Variants of a minibinder against a Bacillales metallophosphoesterase

The starting design is a helical minibinder of 83 residues that lays its second and third helices across the strands of its target, a metallophosphoesterase from Bacillales, and runs its C-terminal tail alongside one of those strands. Every structure and every effect on binding described here comes from computational prediction, and none has been measured.

Target sequence, which may be a single domain of the protein: MIKSEQILPKHVVTQSEGNIVSDMGNEKVMLNIENGKYYNLGEIGGDIWESISKPTQVNELVNHIVKKYDVQTDKCEEEVISFLENMYQENLIELVVEG

Starting binder sequence: MSEKEIEELRKEVEKEVEKFIETGNFSKKEKKFYEKWGKILVKLFKEHPEEVAEFFVNFLKKDPGKTLFDIVAELLIGKINFN

Structure prediction before any mutation:
């Protein structure tokens, strides 16, 4: 239940705590204290990470990325959701429980 | 930890990164890869010295059989890319 593999556009996501972050040019790199793992988020992934510093709905996040990078919405949605699902599996983000 | 102890740990981590790259029997592509991510790990330490030092110390406390080299190697080998 808590670790559902599927993140949906209606879901609200936010950063988990315990992440040490550094910028390398336009990319973000992260060390998670609890996991003991080292992550490269990349450029777009870094933008996603910053965008969810506050609880953010997935579809709004997709719209932000589509607008900023001028990409096709359907492909962008698929890639953003896949990225979020990977982060969720690593406990780097949380689904906000609103009922 | 004192500022001097943190700086000494950072220098030791940097040395272990260099050792990992030099002794690892890596291809040219692998060596370039680990050089990049080793430099980023050192940069992370310089930017967040107290937090990263605490990370390494806690890792060593949880598994006293591991060396600093073991931890550095695990971080670099186990690095996760999100694309």
């Amino acid at each position: 239940m808590i670790k559902s593999e599927q993140i949906l556009p209606k879901h609200v996501v936010t950063q988990s705590e315990g992440n040490i972050v550094s910028d390398m040019g336009n990319e973000k790199v992260m060390l998670n204290i609890e996991n003991g793992k080292y992550y490269n988020l990349g450029e777009i992934g870094g933008d996603i990470w910053e965008s969810i510093s506050k609880p953010t709905q997935v579809n709004e996040l997709v719209n932000h990325i589509v607008k900023k990078y001028d990409v096709q919405t359907d492909k962008c949605e698929e890639e953003v959701i896949s990225f979020l699902e990977n982060m969720y599996q690593e406990n780097l983000i949380e689904l906000v429980v609103e009922g | 930890m004192s500022e001097k102890e943190i700086e000494e740990l950072r220098k030791e981590v940097e040395k272990e990164v260099e050792k990992f790259i030099e002794t690892g029997n890596f291809s040219k592509k692998e060596k370039k890869f680990y050089e990049k991510w080793g430099k980023i790990l050192v940069k992370l330490f310089k930017e967040h010295p107290e937090e990263v030092a605490e990370f390494f110390v806690n890792f060593l406390k949880k598994d006293p059989g591991k060396t600093l080299f073991d931890i550095v190697a695990e971080l670099l080998i186990g690095k996760i890319n999100f694309n």

From binder helix 2, W37, I40, L41 and L44 cover a largely hydrophobic target surface that includes M24, V29, L31 and Y38. Binder H48, in the following loop, meets target I20 and V21, and helix 3 continues over target I20, L31, I33 and G36. In the binder's tail, I80 and F82 form backbone hydrogen bonds with the target strand that carries Y38 and N40. Each round edits the best design so far, called the template, and is compared with it.

Round 1 makes the edit F82R in the tail, and the variant scores below the starting design. Binder F82 lies among target Y39, L41, F83, N86, M87 and L92, whereas the arginine variant cannot be placed reliably on the target. A charged side chain is probably a poor match for this mostly nonpolar pocket.

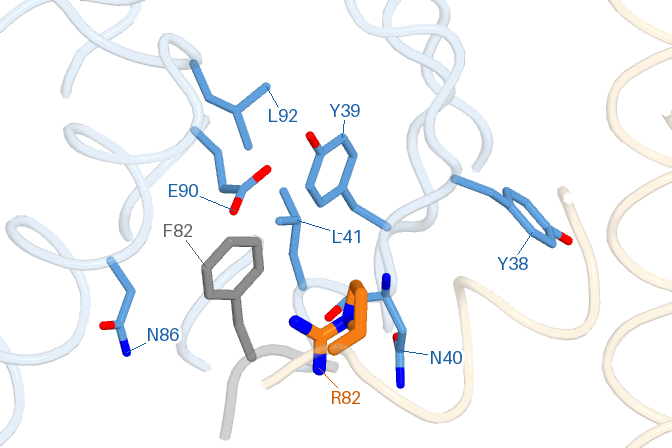
F82R overlaid on the template's pose near target Y39, L41, N86 and L92, with the old side chain in gray, the new one in orange and target residues in blue. Dashes in these pictures mark polar contacts in a single prediction; the text follows the consensus of the predictions, so the two can differ.

Round 2 tries H48M, in the loop after helix 2, and is predicted to impair binding severely. The histidine rests against target I20 and forms a hydrogen bond with the backbone of target V21. Methionine could supply nonpolar contact but not an equivalent bond, which may be why no dependable binding mode emerges.

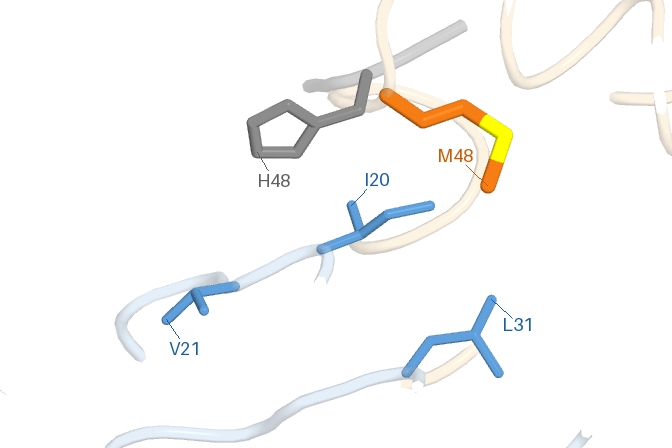
H48M overlaid on the template's pose, beside target I20, V21 and L31.

In round 3, W37Q on helix 2 has a negative predicted effect. The tryptophan covers target V29, Y38 and N40 and makes a hydrogen bond involving backbone with that Y38. With glutamine the binder's placement is uncertain, suggesting that a small amide cannot stand in for the broad indole ring.

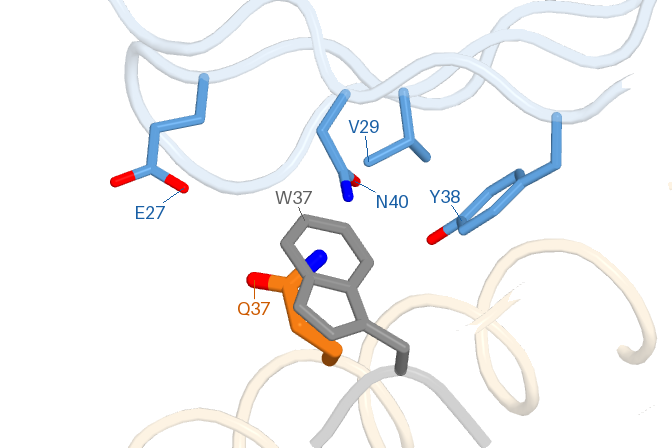
W37Q with target E27, V29, Y38 and N40.

Round 4 introduces I40Y, one turn further along helix 2, and the variant is predicted to bind much more tightly. Isoleucine touches target M24, V29 and Y38, while tyrosine keeps only M24. Elsewhere, binder H48 gains a hydrogen bond to target S22 and binder L75 reaches target L31 and Y38, although binder K43 loses its hydrogen bonds and binder W37 its packing against target Y38. The larger ring may seat the helices differently, but the contacts alone do not explain so large a gain. I40Y enters the template.

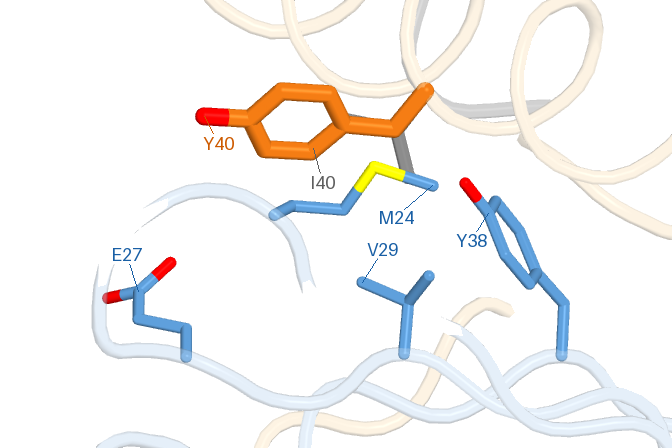
I40Y with target M24, E27, V29 and Y38.

L44R, the helix 2 edit of round 5, is predicted to be strongly deleterious. The leucine sits against target I20, V21, S22 and L31, and its replacement leaves no credible docked arrangement. The likely cost is burying a long, charged side chain in a mainly hydrophobic patch.

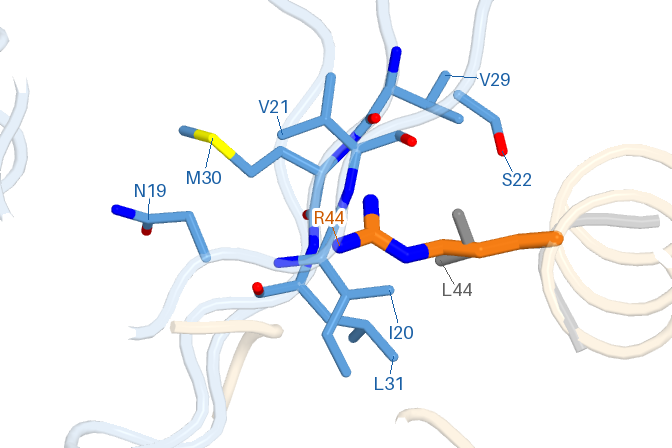
L44R overlaid on the template's pose, near target I20, V21, S22 and L31.

Round 6 tests F59L on helix 3, which scores above the template. Phenylalanine presses on target G36, whereas leucine only grazes it in this model. Binder F55 picks up target N32, and binder L75 leaves target L31. A smaller hydrophobic residue may let the helix settle more comfortably against the glycine. The template now carries I40Y+F59L.

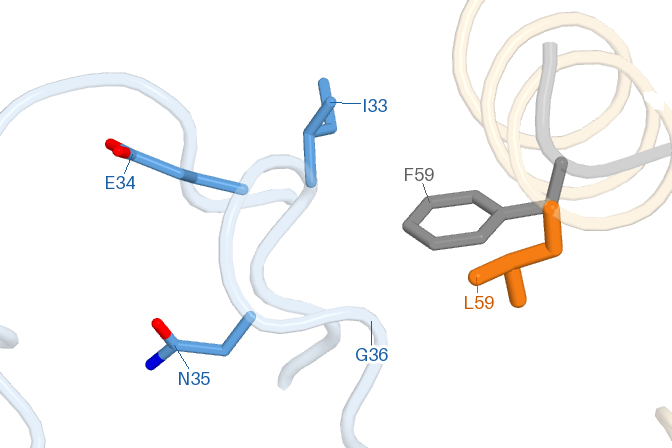
F59L with target I33, E34, N35 and G36.

Round 7 combines E47Q+K79Q and is predicted to be neutral. On helix 2, Q47 keeps the glutamate's hydrogen bond to target S22, and in the tail Q79 leans on target Y38 as the lysine does. Binder I80 gains contact with target E90, while binder F55 loses target N32. Neither charge appears necessary for the contact its residue makes. The template stays as it is.

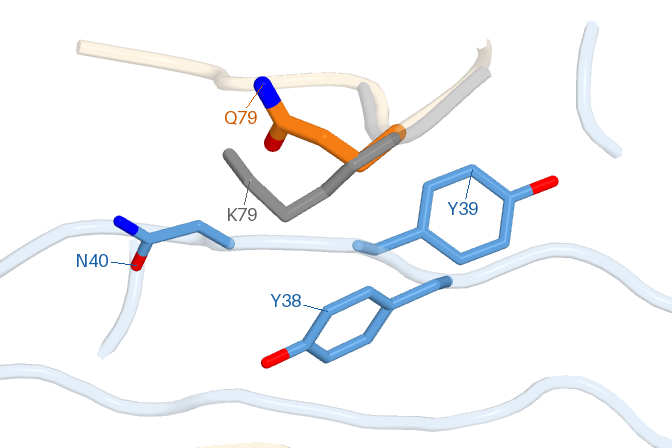
K79Q with target Y38, Y39 and N40.

With H48Y+V52W, round 8 scores far below the template. Binder H48 touches target I20 and bonds to target S22 and the V21 backbone, while V52 on binder helix 3 fits against target I20 and L31. The variant has no well-defined position on the target. Two larger rings may crowd the space around target I20, though either edit could be responsible.

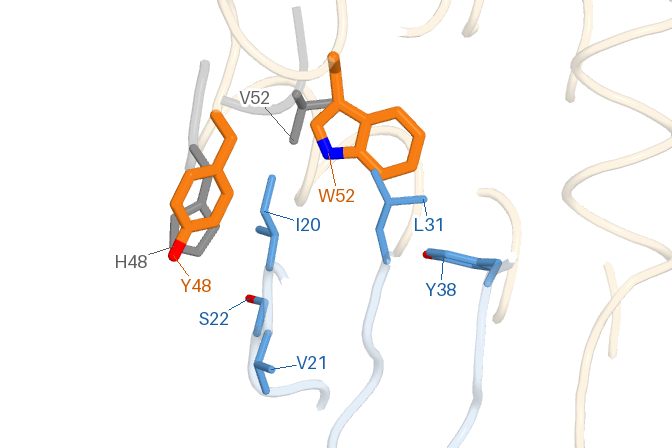
H48Y+V52W with target I20, V21, S22, L31 and Y38.

Round 9 pairs E51F+L75F, on helices 3 and 4, and the predicted effect is strongly negative. Binder position 51 extends its reach from target I20 to L31 and I33 as well, and position 75 moves from target K37 to L31 and Y38. Meanwhile binder L41 loses its packing against target L31 and Y38, and binder L44 loses target V21. The new rings seem to compete with helix 2 for surface that it already covers.

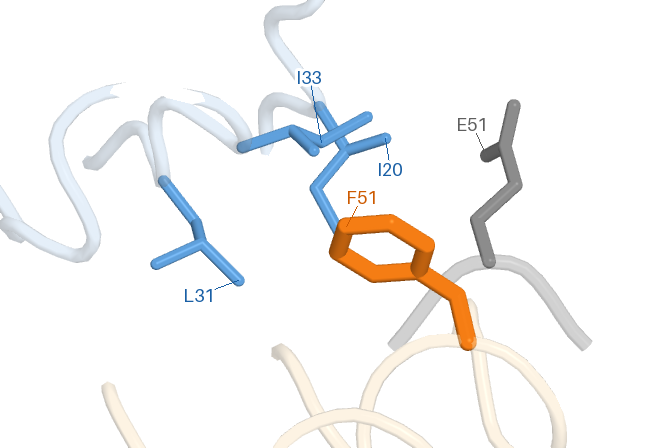
E51F with target I20, L31 and I33.

In round 10, E47Q+F82L is predicted to improve binding. Binder Q47 again holds the hydrogen bond to target S22. Binder L82 keeps target Y39, L41 and F83 and the backbone bond to target N40, but gives up target N86, M87 and L92. Nearby, binder K79 gains a hydrogen bond to target N40, binder N81 closes against the same residue, and binder N83 meets target G42. The smaller leucine may let the tail lie closer to the strand, but neither edit is tested alone. Both are carried forward.

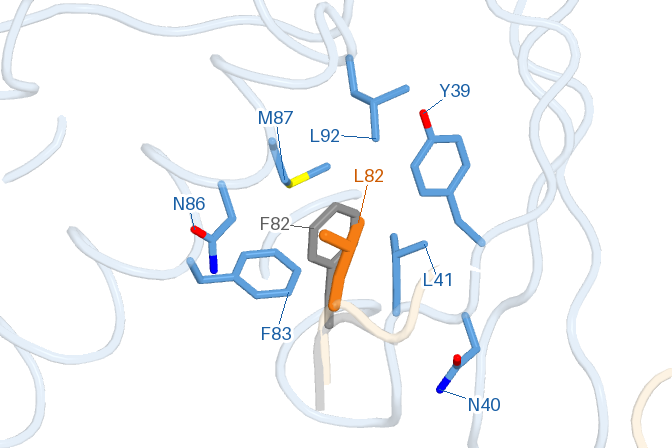
F82L with target Y39, N40, L41, F83, N86, M87 and L92.

Round 11 puts F55I on helix 3, and the variant is predicted to bind much more weakly. The phenylalanine spans target L31, N32, I33 and G36. Isoleucine retains L31 and I33 and adds target I20, but misses N32 and G36. Binder L41 and L75 also lose target L31 and K37, respectively. A short, branched side chain apparently cannot cover this surface as a flat ring does.

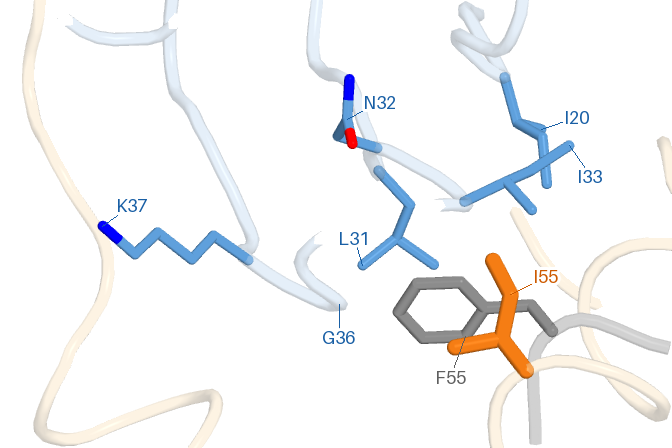
F55I with target I20, L31, N32, I33 and G36.

F55Y, in round 12, scores far below the template. Tyrosine keeps target L31, I33 and G36 and adds a hydrogen bond to the G36 backbone, but loses target N32. Binder L76 parts from target Y38, and the tail loses the K79 bond and N81 packing at target N40. Making room for the hydroxyl may displace the binder enough to cost more than the new bond returns.

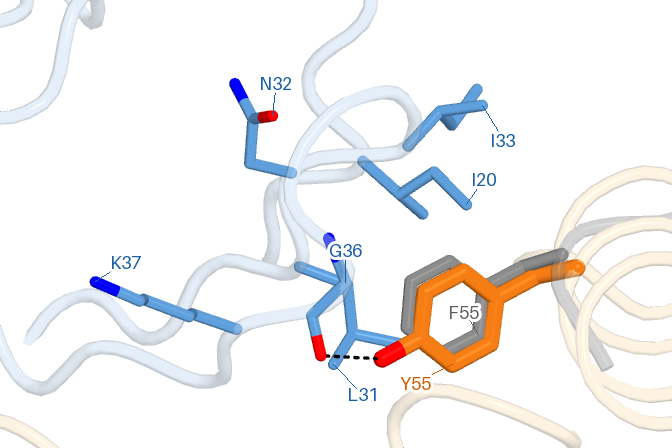
F55Y with target L31, N32, I33, G36 and K37.

Round 13 applies V52L+L59H to helix 3 and is predicted to impair binding greatly. Binder position 52 keeps target I20 but loses L31. Binder L59 sits against target G36 in the current template, whereas histidine only brushes target I33, E34 and G36. Binder L41 and L44 both come away from target L31, and binder F55 from target N32. Extra bulk at 52, polarity at 59 or both may loosen the fit around target L31.

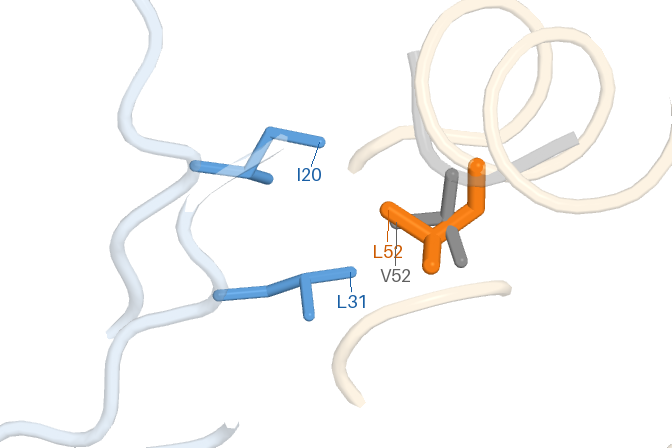
V52L with target I20 and L31.

Round 14 tries F55L, which is predicted to be deleterious. Leucine holds target L31 and I33 without reaching N32 or G36, and the binder's K79 bond and N81 packing at target N40 disappear. The penalty is smaller than with isoleucine or tyrosine, perhaps because leucine suits a helix and adds no hydroxyl, but hydrophobicity alone does not seem to replace the phenyl ring.

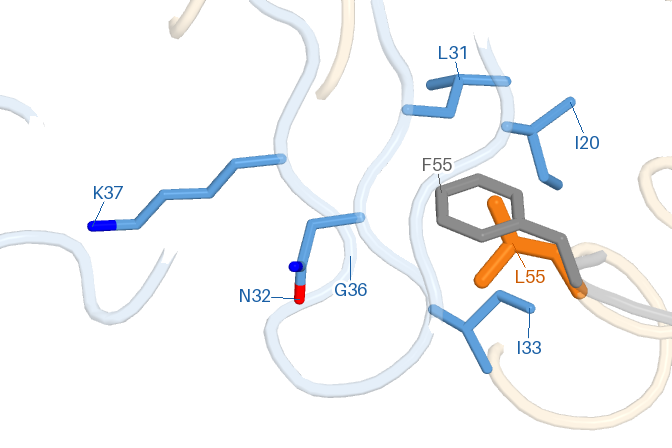
F55L with target I20, L31, N32, I33 and G36.

For L41Y on helix 2, round 15 gives a strongly negative predicted effect. Binder L41 nestles against target L31 and Y38 and has a hydrogen bond involving backbone with the latter. The tyrosine variant yields no trustworthy complex, plausibly because the space between the helix and the target's strands is too tight for the ring.

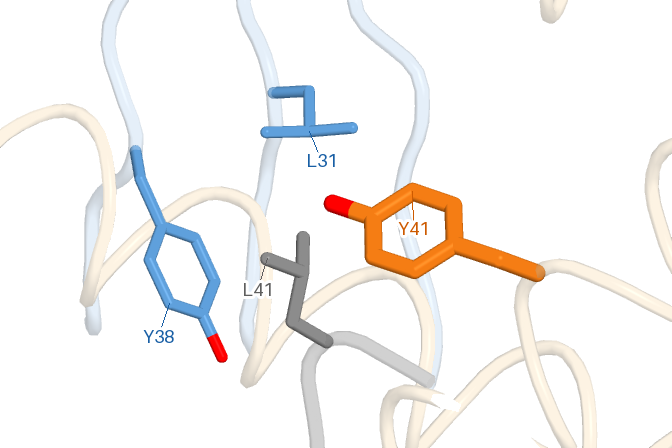
Binder L41Y overlaid on the template's pose, beside target L31 and Y38.

Round 16 makes the edit F55R, and the variant is predicted to bind far more weakly. Where phenylalanine covers target L31, N32, I33 and G36, arginine leaves the binding geometry unresolved. It removes the phenyl ring and brings a charge to nonpolar side chains, and both changes probably count against it.

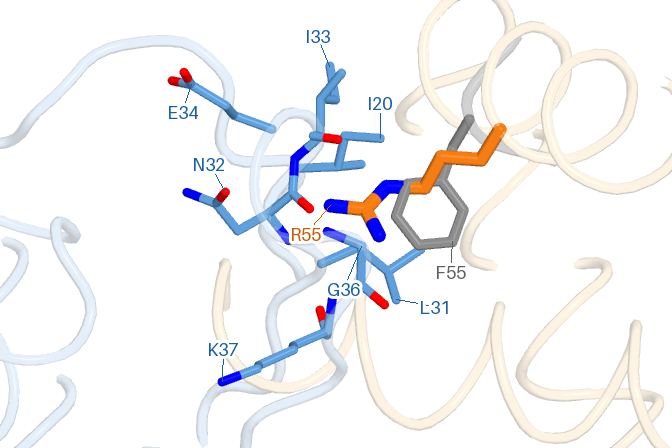
F55R overlaid on the template's pose, near target L31, N32, I33, E34 and G36.

In round 17, Y40F+L59S scores far below the template. Binder F40 keeps target M24 and adds V29, while S59 has no lasting contact to replace the leucine's with target G36. Binder W37 regains packing on target Y38, and binder K43 its bond to the target D23 backbone. However, binder H48 loses its bond to target S22, and binder L41 and V52 lose target L31. This partly reverses the changes of round 4, hinting at a role for the tyrosine hydroxyl, but the serine could equally account for the drop.

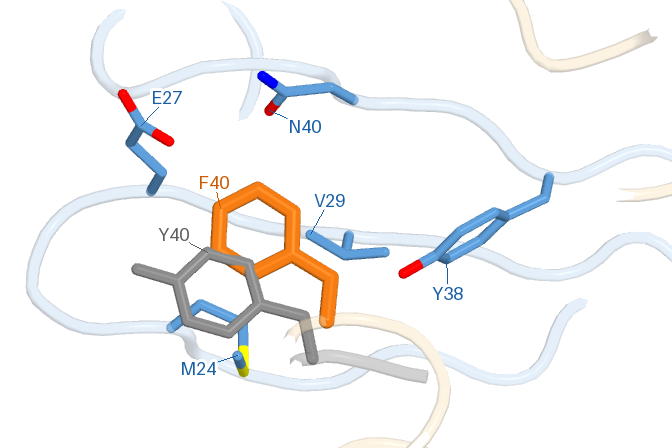
Binder Y40F with target M24, E27, V29, Y38 and N40.

Round 18 places L76K on helix 4 and is predicted to be highly deleterious. The leucine lies against target Y38, which the lysine hardly reaches. The whole binder shifts, and its W37 trades target V29, N40 and the hydrogen bond to Y38 for packing against Y38. In the tail, I80 and L82 pick up target F83 and I44, respectively. A charge beside target Y38 seems to unsettle the binding arrangement as a whole.

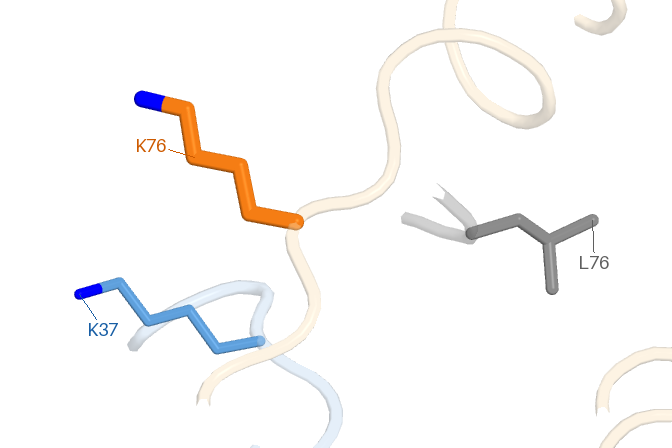
L76K near target K37, with the template overlaid on the variant's pose.

The best design of the series is the one from round 10, which carries I40Y+E47Q+F59L+F82L. It is predicted to bind much more tightly than the starting design, and its interface is modelled with confidence.

Its sequence is: MSEKEIEELRKEVEKEVEKFIETGNFSKKEKKFYEKWGKYLVKLFKQHPEEVAEFFVNLLKKDPGKTLFDIVAELLIGKINLN

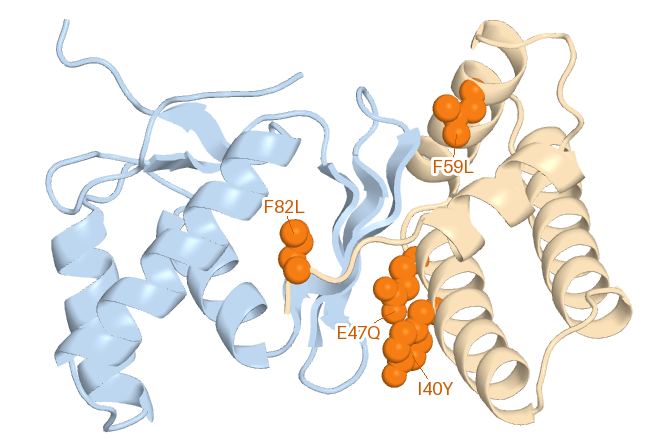
The whole final complex, with the target in pale blue, the binder in pale orange and the side chains changed by I40Y+E47Q+F59L+F82L as orange spheres.

The predictions favor a binder that covers target I20, V29, L31, I33 and Y38 with closely fitted hydrophobic side chains. On binder helix 2 that means tryptophan at 37, leucines at 41 and 44, and tyrosine over isoleucine at 40, beside target M24. On helix 3, phenylalanine at 55 scores above every replacement tried and leucine is preferred to phenylalanine at 59. Valine at 52 is worth keeping, although larger residues there are tested only alongside other edits. On helix 4, leucine at 76 suits target Y38.

At the edges of that patch, the favored binder has histidine at 48 to bond with target V21 and S22, and glutamine or glutamate at 47 for the same serine. Its tail pairs with the backbone of target Y38 and N40 and offers a hydrophobic residue at 82, leucine in the best design, to target Y39, L41 and F83. The predictions argue against positive charge at binder positions 44, 55, 76 and 82, and against added aromatic bulk around target I20 and L31, where a residue can gain contacts of its own while its neighbours lose theirs.